The starting design is a 63-residue minibinder with three helices, the first of which lies against the target, an Activator of Hsp90 ATPase homologue 1/2-like C-terminal domain-containing protein from Bacillales.

Target sequence: MIAQIQRNESGYIAEFKRELNHPAYKVWAMLIDNKRLKEWFPELEVKELGNGGMILFDMQDGTYEEMPILDYVEGKVLEFVWGEDKVRFEIHADETGETSTLLLSEKITFLTDHTPKDLAGWHVCLDAIETLLNGRALTESKEEWDHWYPQYVEALKPLQ

Starting design: MNDDFFFILFNGWMVVRRLRRAGDTEGLRRLQRALEAFLADSDDPDARDEAKRLIVEIRKVVQ

Predicted complex (target, then binder):
Amino acid sequence: MIAQIQRNESGYIAEFKRELNHPAYKVWAMLIDNKRLKEWFPELEVKELGNGGMILFDMQDGTYEEMPILDYVEGKVLEFVWGEDKVRFEIHADETGETSTLLLSEKITFLTDHTPKDLAGWHVCLDAIETLLNGRALTESKEEWDHWYPQYVEALKPLQ
Amino acid sequence: MNDDFFFILFNGWMVVRRLRRAGDTEGLRRLQRALEAFLADSDDPDARDEAKRLIVEIRKVVQ
Repeated sequence: MIAQIQRNESGYIAEFKRELNHPAYKVWAMLIDNKRLKEWFPELEVKELGNGGMILFDMQDGTYEEMPILDYVEGKVLEFVWGEDKVRFEIHADETGETSTLLLSEKITFLTDHTPKDLAGWHVCLDAIETLLNGRALTESKEEWDHWYPQYVEALKPLQ
Repeated sequence: MNDDFFFILFNGWMVVRRLRRAGDTEGLRRLQRALEAFLADSDDPDARDEAKRLIVEIRKVVQ
């Protein structure tokens, strides 16, 4: 299922929701442990956690771009700058503590031709997180992207 | 995921925009060379189209 995408007063919001058969602390590790993060998003690196902290993006040329952490609650919330946008992860443990809900929201300033590519990319990232949590190796990301990208193109059409 | 296709399609626009805002023309020229090398080797039409678009945007700044 693709993200739910809506206008709001300051632009747009895309919301992804994933029900995971894993406890919240394992899901949290996928976001903040650099060894785990490298498995699904190798360009990202946590430099410093917490409010006022920093995520690095590897520019692939020996330099890094700094993406400030905008909101942080240990084990529950990580929000950081993403280009002109903001991405926010939230983790909610269920009552048993054995399963959790991972929410990803992107606050989109304005729509561009790149927006559906960005959303398809995050979709594939979330699938990769679940695959890795389930103990499985990642496979062909481009084939999966090809499946989701056209659906994001269609979902964005009525919002322009 | 370390696929050049995925990097270009997902991240390439953000990289170009950040380099432009930083005034990093050397970084933009390095990226342009990498995108041109990708075009020489790839036959994925979506990634090729995006690489071409990114090169056009880079050339607006570095000529």

On the binder's first helix, F10 sits in a pocket formed by target F41, W82, D118, G121, W122 and C125, while binder F6 rests against target G121, V124 and W145. Salt bridges flank this helix, among them binder D44 to target K142 and binder E50 to target K117. All structures and binding outcomes here are computed, not measured. Each variant introduces changes into the best binder so far, called the template.

F10L+W13S is predicted to be strongly unfavorable for binding. Both changes remove aromatic rings from the first helix, one from the pocket and one from beside target H114. The variant cannot be placed reliably on the target. An underfilled pocket is a plausible cause, although the two changes are not separated.

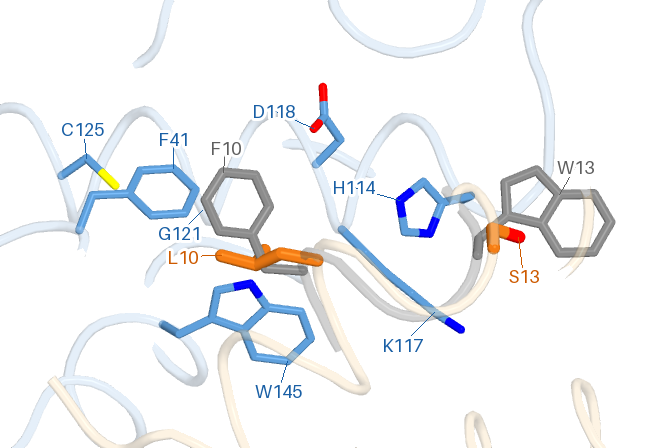
F10L+W13S near target F41, H114, D118 and C125, with old side chains in gray, new ones in orange and target residues in blue. Each close-up shows one of several predicted models, with close polar atoms joined by dashes; the discussion ignores those that don't recur across predictions.

With L19Y, modelled binding comes out about equal to the template's. On the first helix, tyrosine keeps leucine's contact with target M59 and adds hydrogen bonds to target D61 and T63. These may only repay the cost of displacing water, and the template keeps L19.

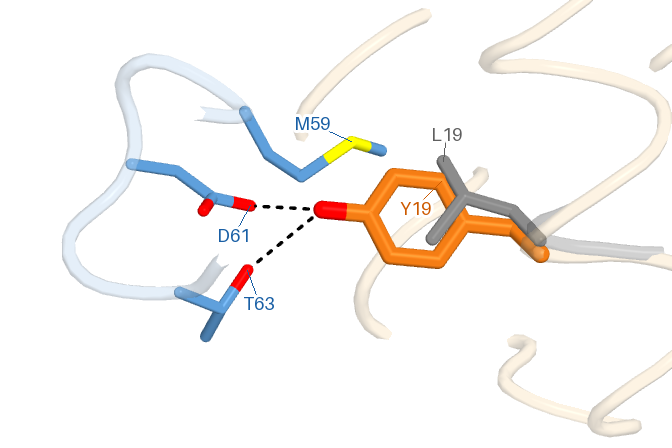
L19Y beside target M59, D61 and T63.

The computed effect of R30Y+D44G is reduced target engagement. Binder R30, on the second helix, gives up its salt bridge to target D61, and loop residue D44 gives up its bridge to target K142. The replacements only graze the target, so lost charge pairing probably contributes.

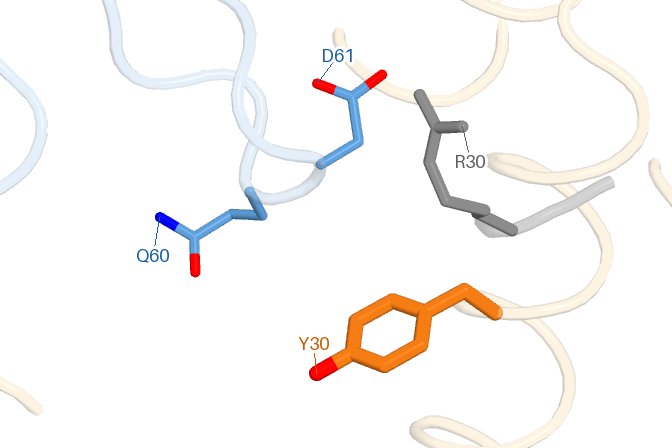
R30Y with target Q60 and D61.

The sequence containing E50I is expected to bind far more loosely. In the template, this third-helix glutamate lies against target K117 and pairs with its charge. Isoleucine cannot form that salt bridge, which may be why no dependable bound arrangement emerges.

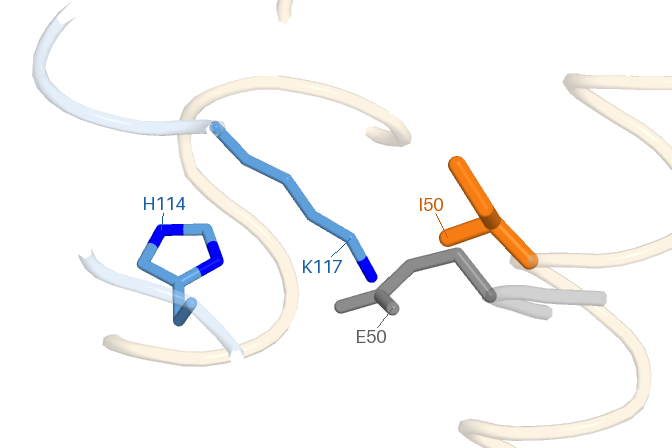
E50I near target H114 and K117.

R17H+R18Y leaves predicted affinity about unchanged and is not carried forward. On the first helix, position 17 loses contact with target E84. Position 18 trades target M67 for M59, stays against target E65 and gains a hydrogen bond to the backbone of target G83. The gains and losses may cancel.

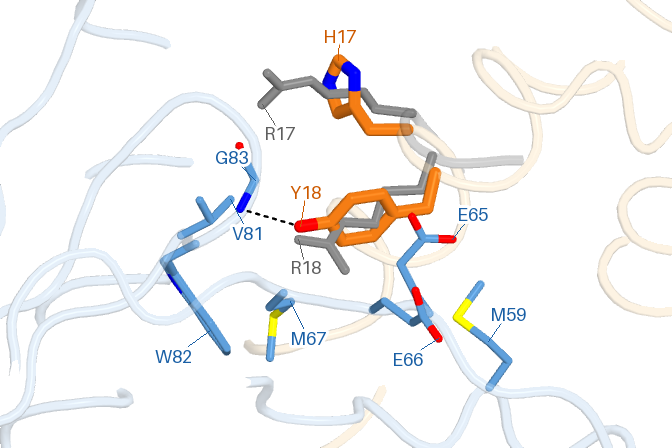
R17H+R18Y among target M59, E65, M67 and G83.

D3P+E50S is unfavorable for modelled binding. Proline in the binder's opening loop removes a hydrogen bond to target S141, and serine reduces the salt bridge with target K117 to a hydrogen bond. Binder F6 and F7 also lose some packing, so the cost could have several sources.

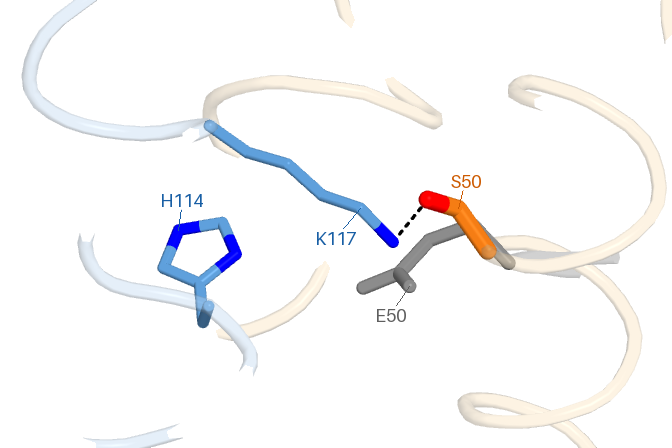
E50S alongside target H114 and K117.

With F5A, predicted binding comes out much stronger, and this variant becomes the template. Alanine, near the start of the first helix, still touches target K142 as phenylalanine did. Binder F6 gains contact with target S141 and binder R18 with target M59, although binder F7 and R30 lose some packing. The ring appears dispensable, and removing it may let the helix settle better.

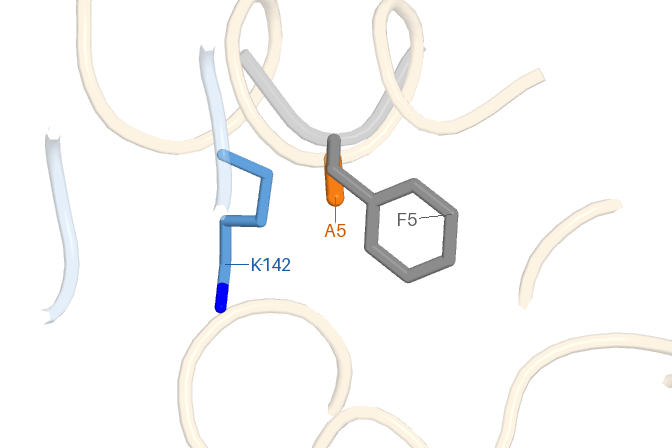
F5A next to target K142.

The effect of R53P is a large reduction in computed engagement. In the new template, binder R53 forms a salt bridge with target D113, despite lying near the positive target K117. Proline makes no lasting contact and probably also distorts the third helix, which carries binder E50.

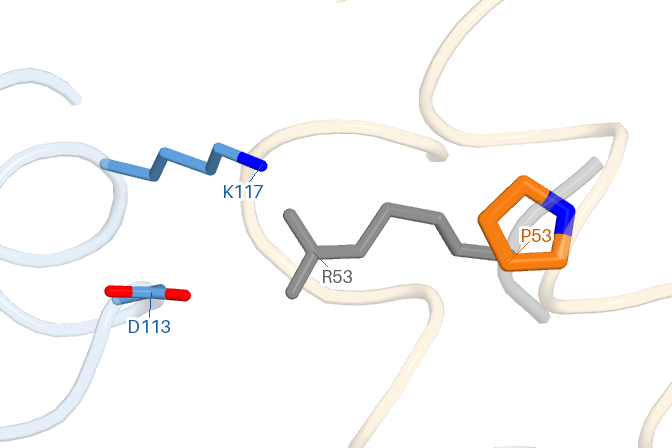
R53P with target D113 and K117.

The sequence containing F10P+R53H is predicted to bind far more loosely. The binder adopts a different pose, with P10 against target F57 and W82 instead of filling the pocket, and H53 lacks the salt bridge to target D113. Loss of the ring, a helix strained by proline and the missing charge could all contribute.

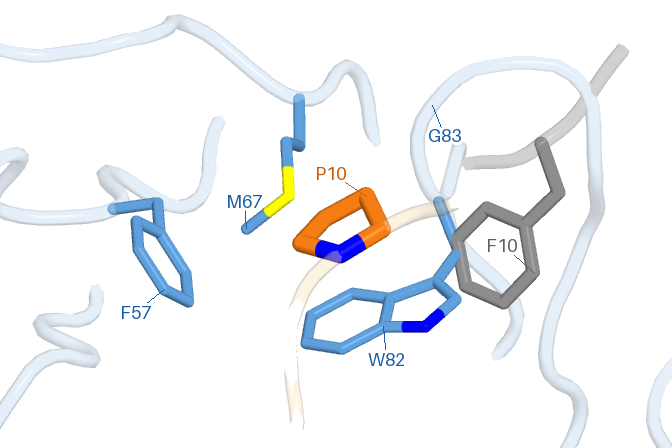
F10P near target F57, M67, W82 and G83, with the old binder laid onto the variant's pose.

D44S+E50A sharply lowers expected affinity. Binder S44 offers target K142 only a hydrogen bond, and binder A50 has no steady hold on the target. Both original salt bridges to the target lysines are gone, and a new one from binder D46 to target K142 apparently cannot compensate.

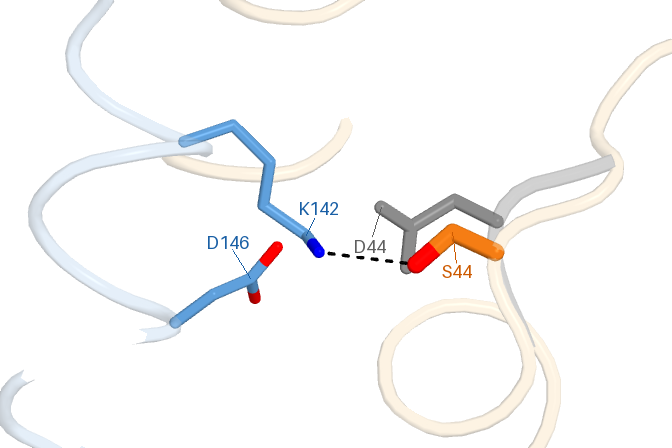
D44S beside target K142 and D146.

W13E+A22R is favorable for predicted binding, and both changes enter the template. Where alanine made no lasting contact, R22 reaches from the end of the first helix to form a salt bridge with target E65 and hydrogen bonds with target T63 and the Y64 backbone. Binder E13 lies against target H114 as tryptophan did, so that contact needs no aromatic ring on the binder.

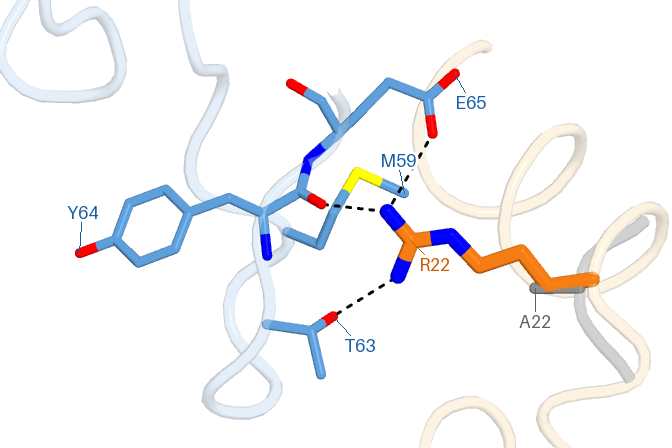
A22R with target M59, T63, Y64 and E65.

With R22L, modelled binding comes out weaker than the template's. Leucine loses the polar links to target T63, Y64 and E65 and supplies no steady packing in return. This single change supports a contribution from arginine itself, whose length and charge suit this acidic edge of the site.

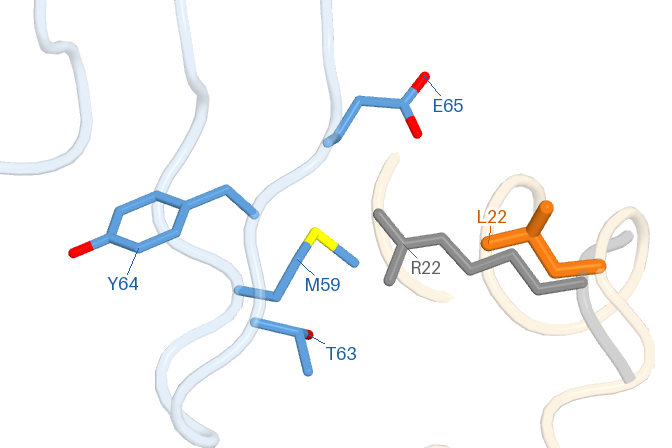
R22L with target M59, T63, Y64 and E65.

The predicted effect of M1I+F6E is greatly reduced engagement. The binder's terminal M1 has no stable contact in this template, and isoleucine merely brushes target E43. Glutamate at position 6 hydrogen-bonds to target S141 but gives up the ring's packing against target G121, V124 and W145. A charge probably suits this nonpolar patch poorly.

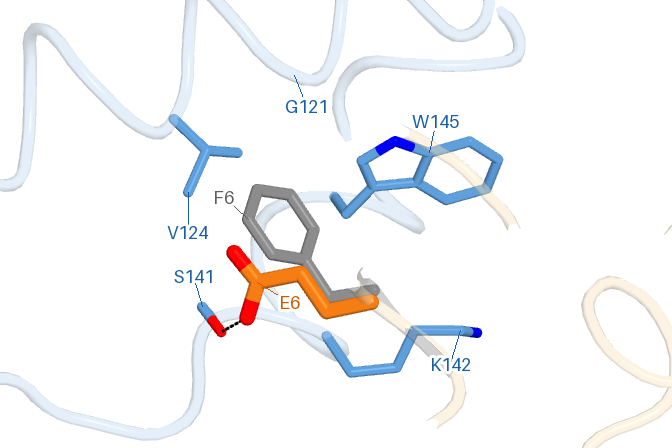
F6E among target G121, V124, S141 and W145.

The sequence containing L9V+M14L is expected to bind more tightly and becomes the template. On the first helix, V9 keeps contact with target K142 and W145 but leaves K117, while L14 keeps target W82 but leaves F57 and G83. Binder R18 now reaches target F57, and binder R21 takes over its salt bridge to target E65. The compact side chains may improve the overall fit, though neither can be credited alone.

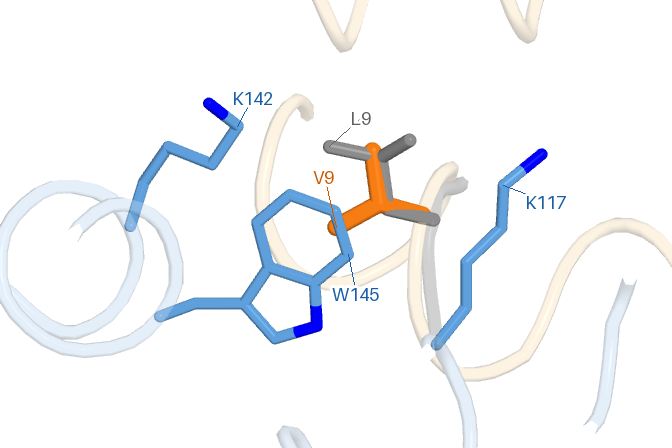
L9V near target K117, K142 and W145.

F6L+R22A lowers computed affinity. Of the broad patch that binder F6 covers, leucine reaches only target W145, and alanine at position 22 forfeits the contacts with target M59, T63, Y64 and E65. The first helix thus seems to loosen at both ends.

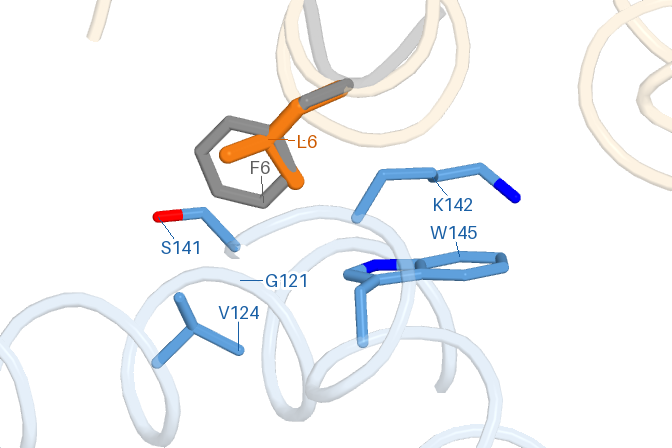
F6L among target G121, V124, S141, K142 and W145.

V9I is predicted to be unfavorable for binding. Both side chains touch target K142 and W145, so the contacts do not explain the difference. Space there may simply suit the smaller valine.

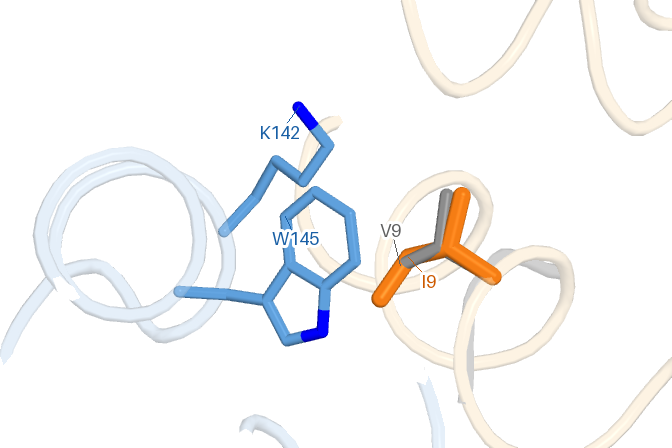
V9I beside target K142 and W145.

With L19I+R30Y, expected binding comes out weaker than the template's. Binder I19 only skims target M59, where leucine was packed, while binder Y30 makes fuller contact with target D61 than arginine does in this template. Binder R18 and R22 also lose contacts, suggesting that the network around target M59 is disturbed despite a new salt bridge from binder R17 to target E84.

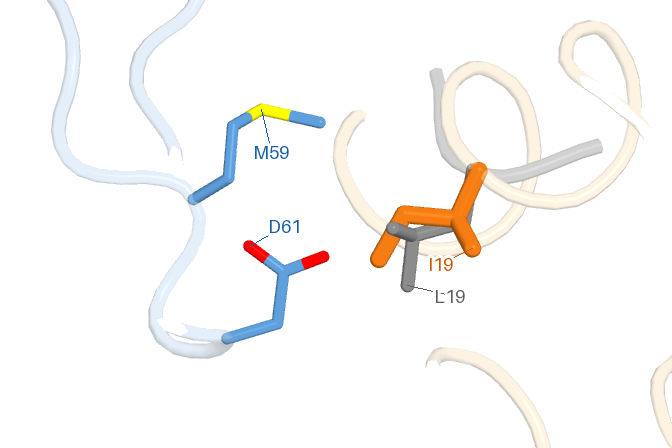
L19I near target M59 and D61.

The modelled effect of A5F+L14R is a large drop in engagement. Binder F5 adds contact with target W145, and binder R14 stays on target W82 while pairing with target D118, yet binder F6 and V9 lose touch with target K142. Restoring the ring reverses an earlier gain, and placing a charge at the pocket's rim may add a further cost.

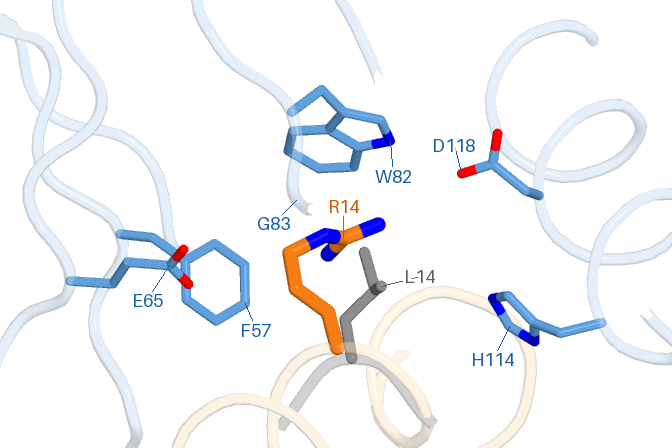
L14R among target F57, W82, H114 and D118.

The sequence containing R21F+A47D is predicted to bind far more loosely. Phenylalanine removes the charge that links the first helix to target E65 at position 21. Aspartate replaces a third-helix alanine that lightly touches target K142, adding charge to an already acidic stretch of the binder. No reliable placement results, so the cause remains uncertain.

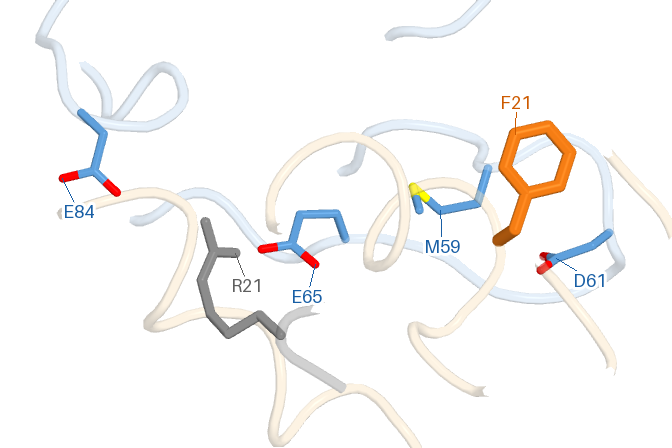
R21F near target M59, D61, E65 and E84, with the variant laid onto the template's pose.

The best design overall carries F5A+L9V+W13E+M14L+A22R. Its interface is modelled with confidence, and its predicted binding is far stronger than that of the starting design.

Final design: MNDDAFFIVFNGELVVRRLRRRGDTEGLRRLQRALEAFLADSDDPDARDEAKRLIVEIRKVVQ

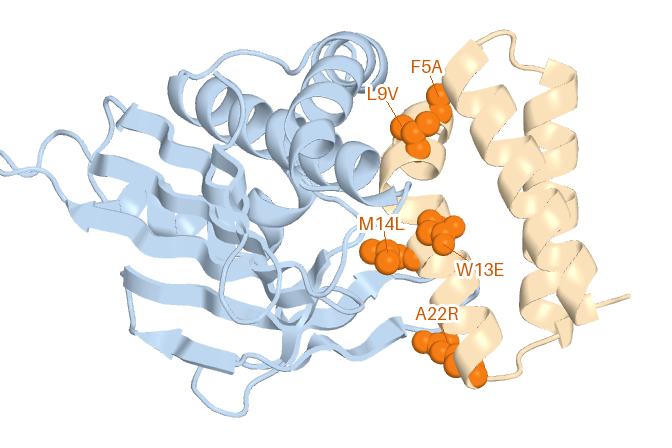
The whole final complex, with the target in pale blue, the binder in pale orange and side chains that differ from the start as orange spheres.

Against this target, the predictions favor a helix anchored by two aromatic side chains: binder F10 in the pocket lined by target F41, W82 and W122, and binder F6 over target G121, V124 and W145. Around them, modest size is preferred, with alanine at binder position 5 and valine at 9 facing target K142, and leucine at 14 on target W82. Binder V15 and L19 cover target M59, and binder position 13 accepts glutamate.

At the edges, the predictions favor complementary charges: binder arginines at 21 and 22 for target E65, and binder acids at 44 and 50 for target K142 and K117. Single changes support R22 and E50 most directly. The predictions disfavor removing these charge pairs, replacing the anchoring rings, adding bulk at binder positions 5 or 9, and putting proline inside a helix. Extra contacts alone do not ensure stronger predicted binding, and a smaller side chain can serve better than one that touches more of the target.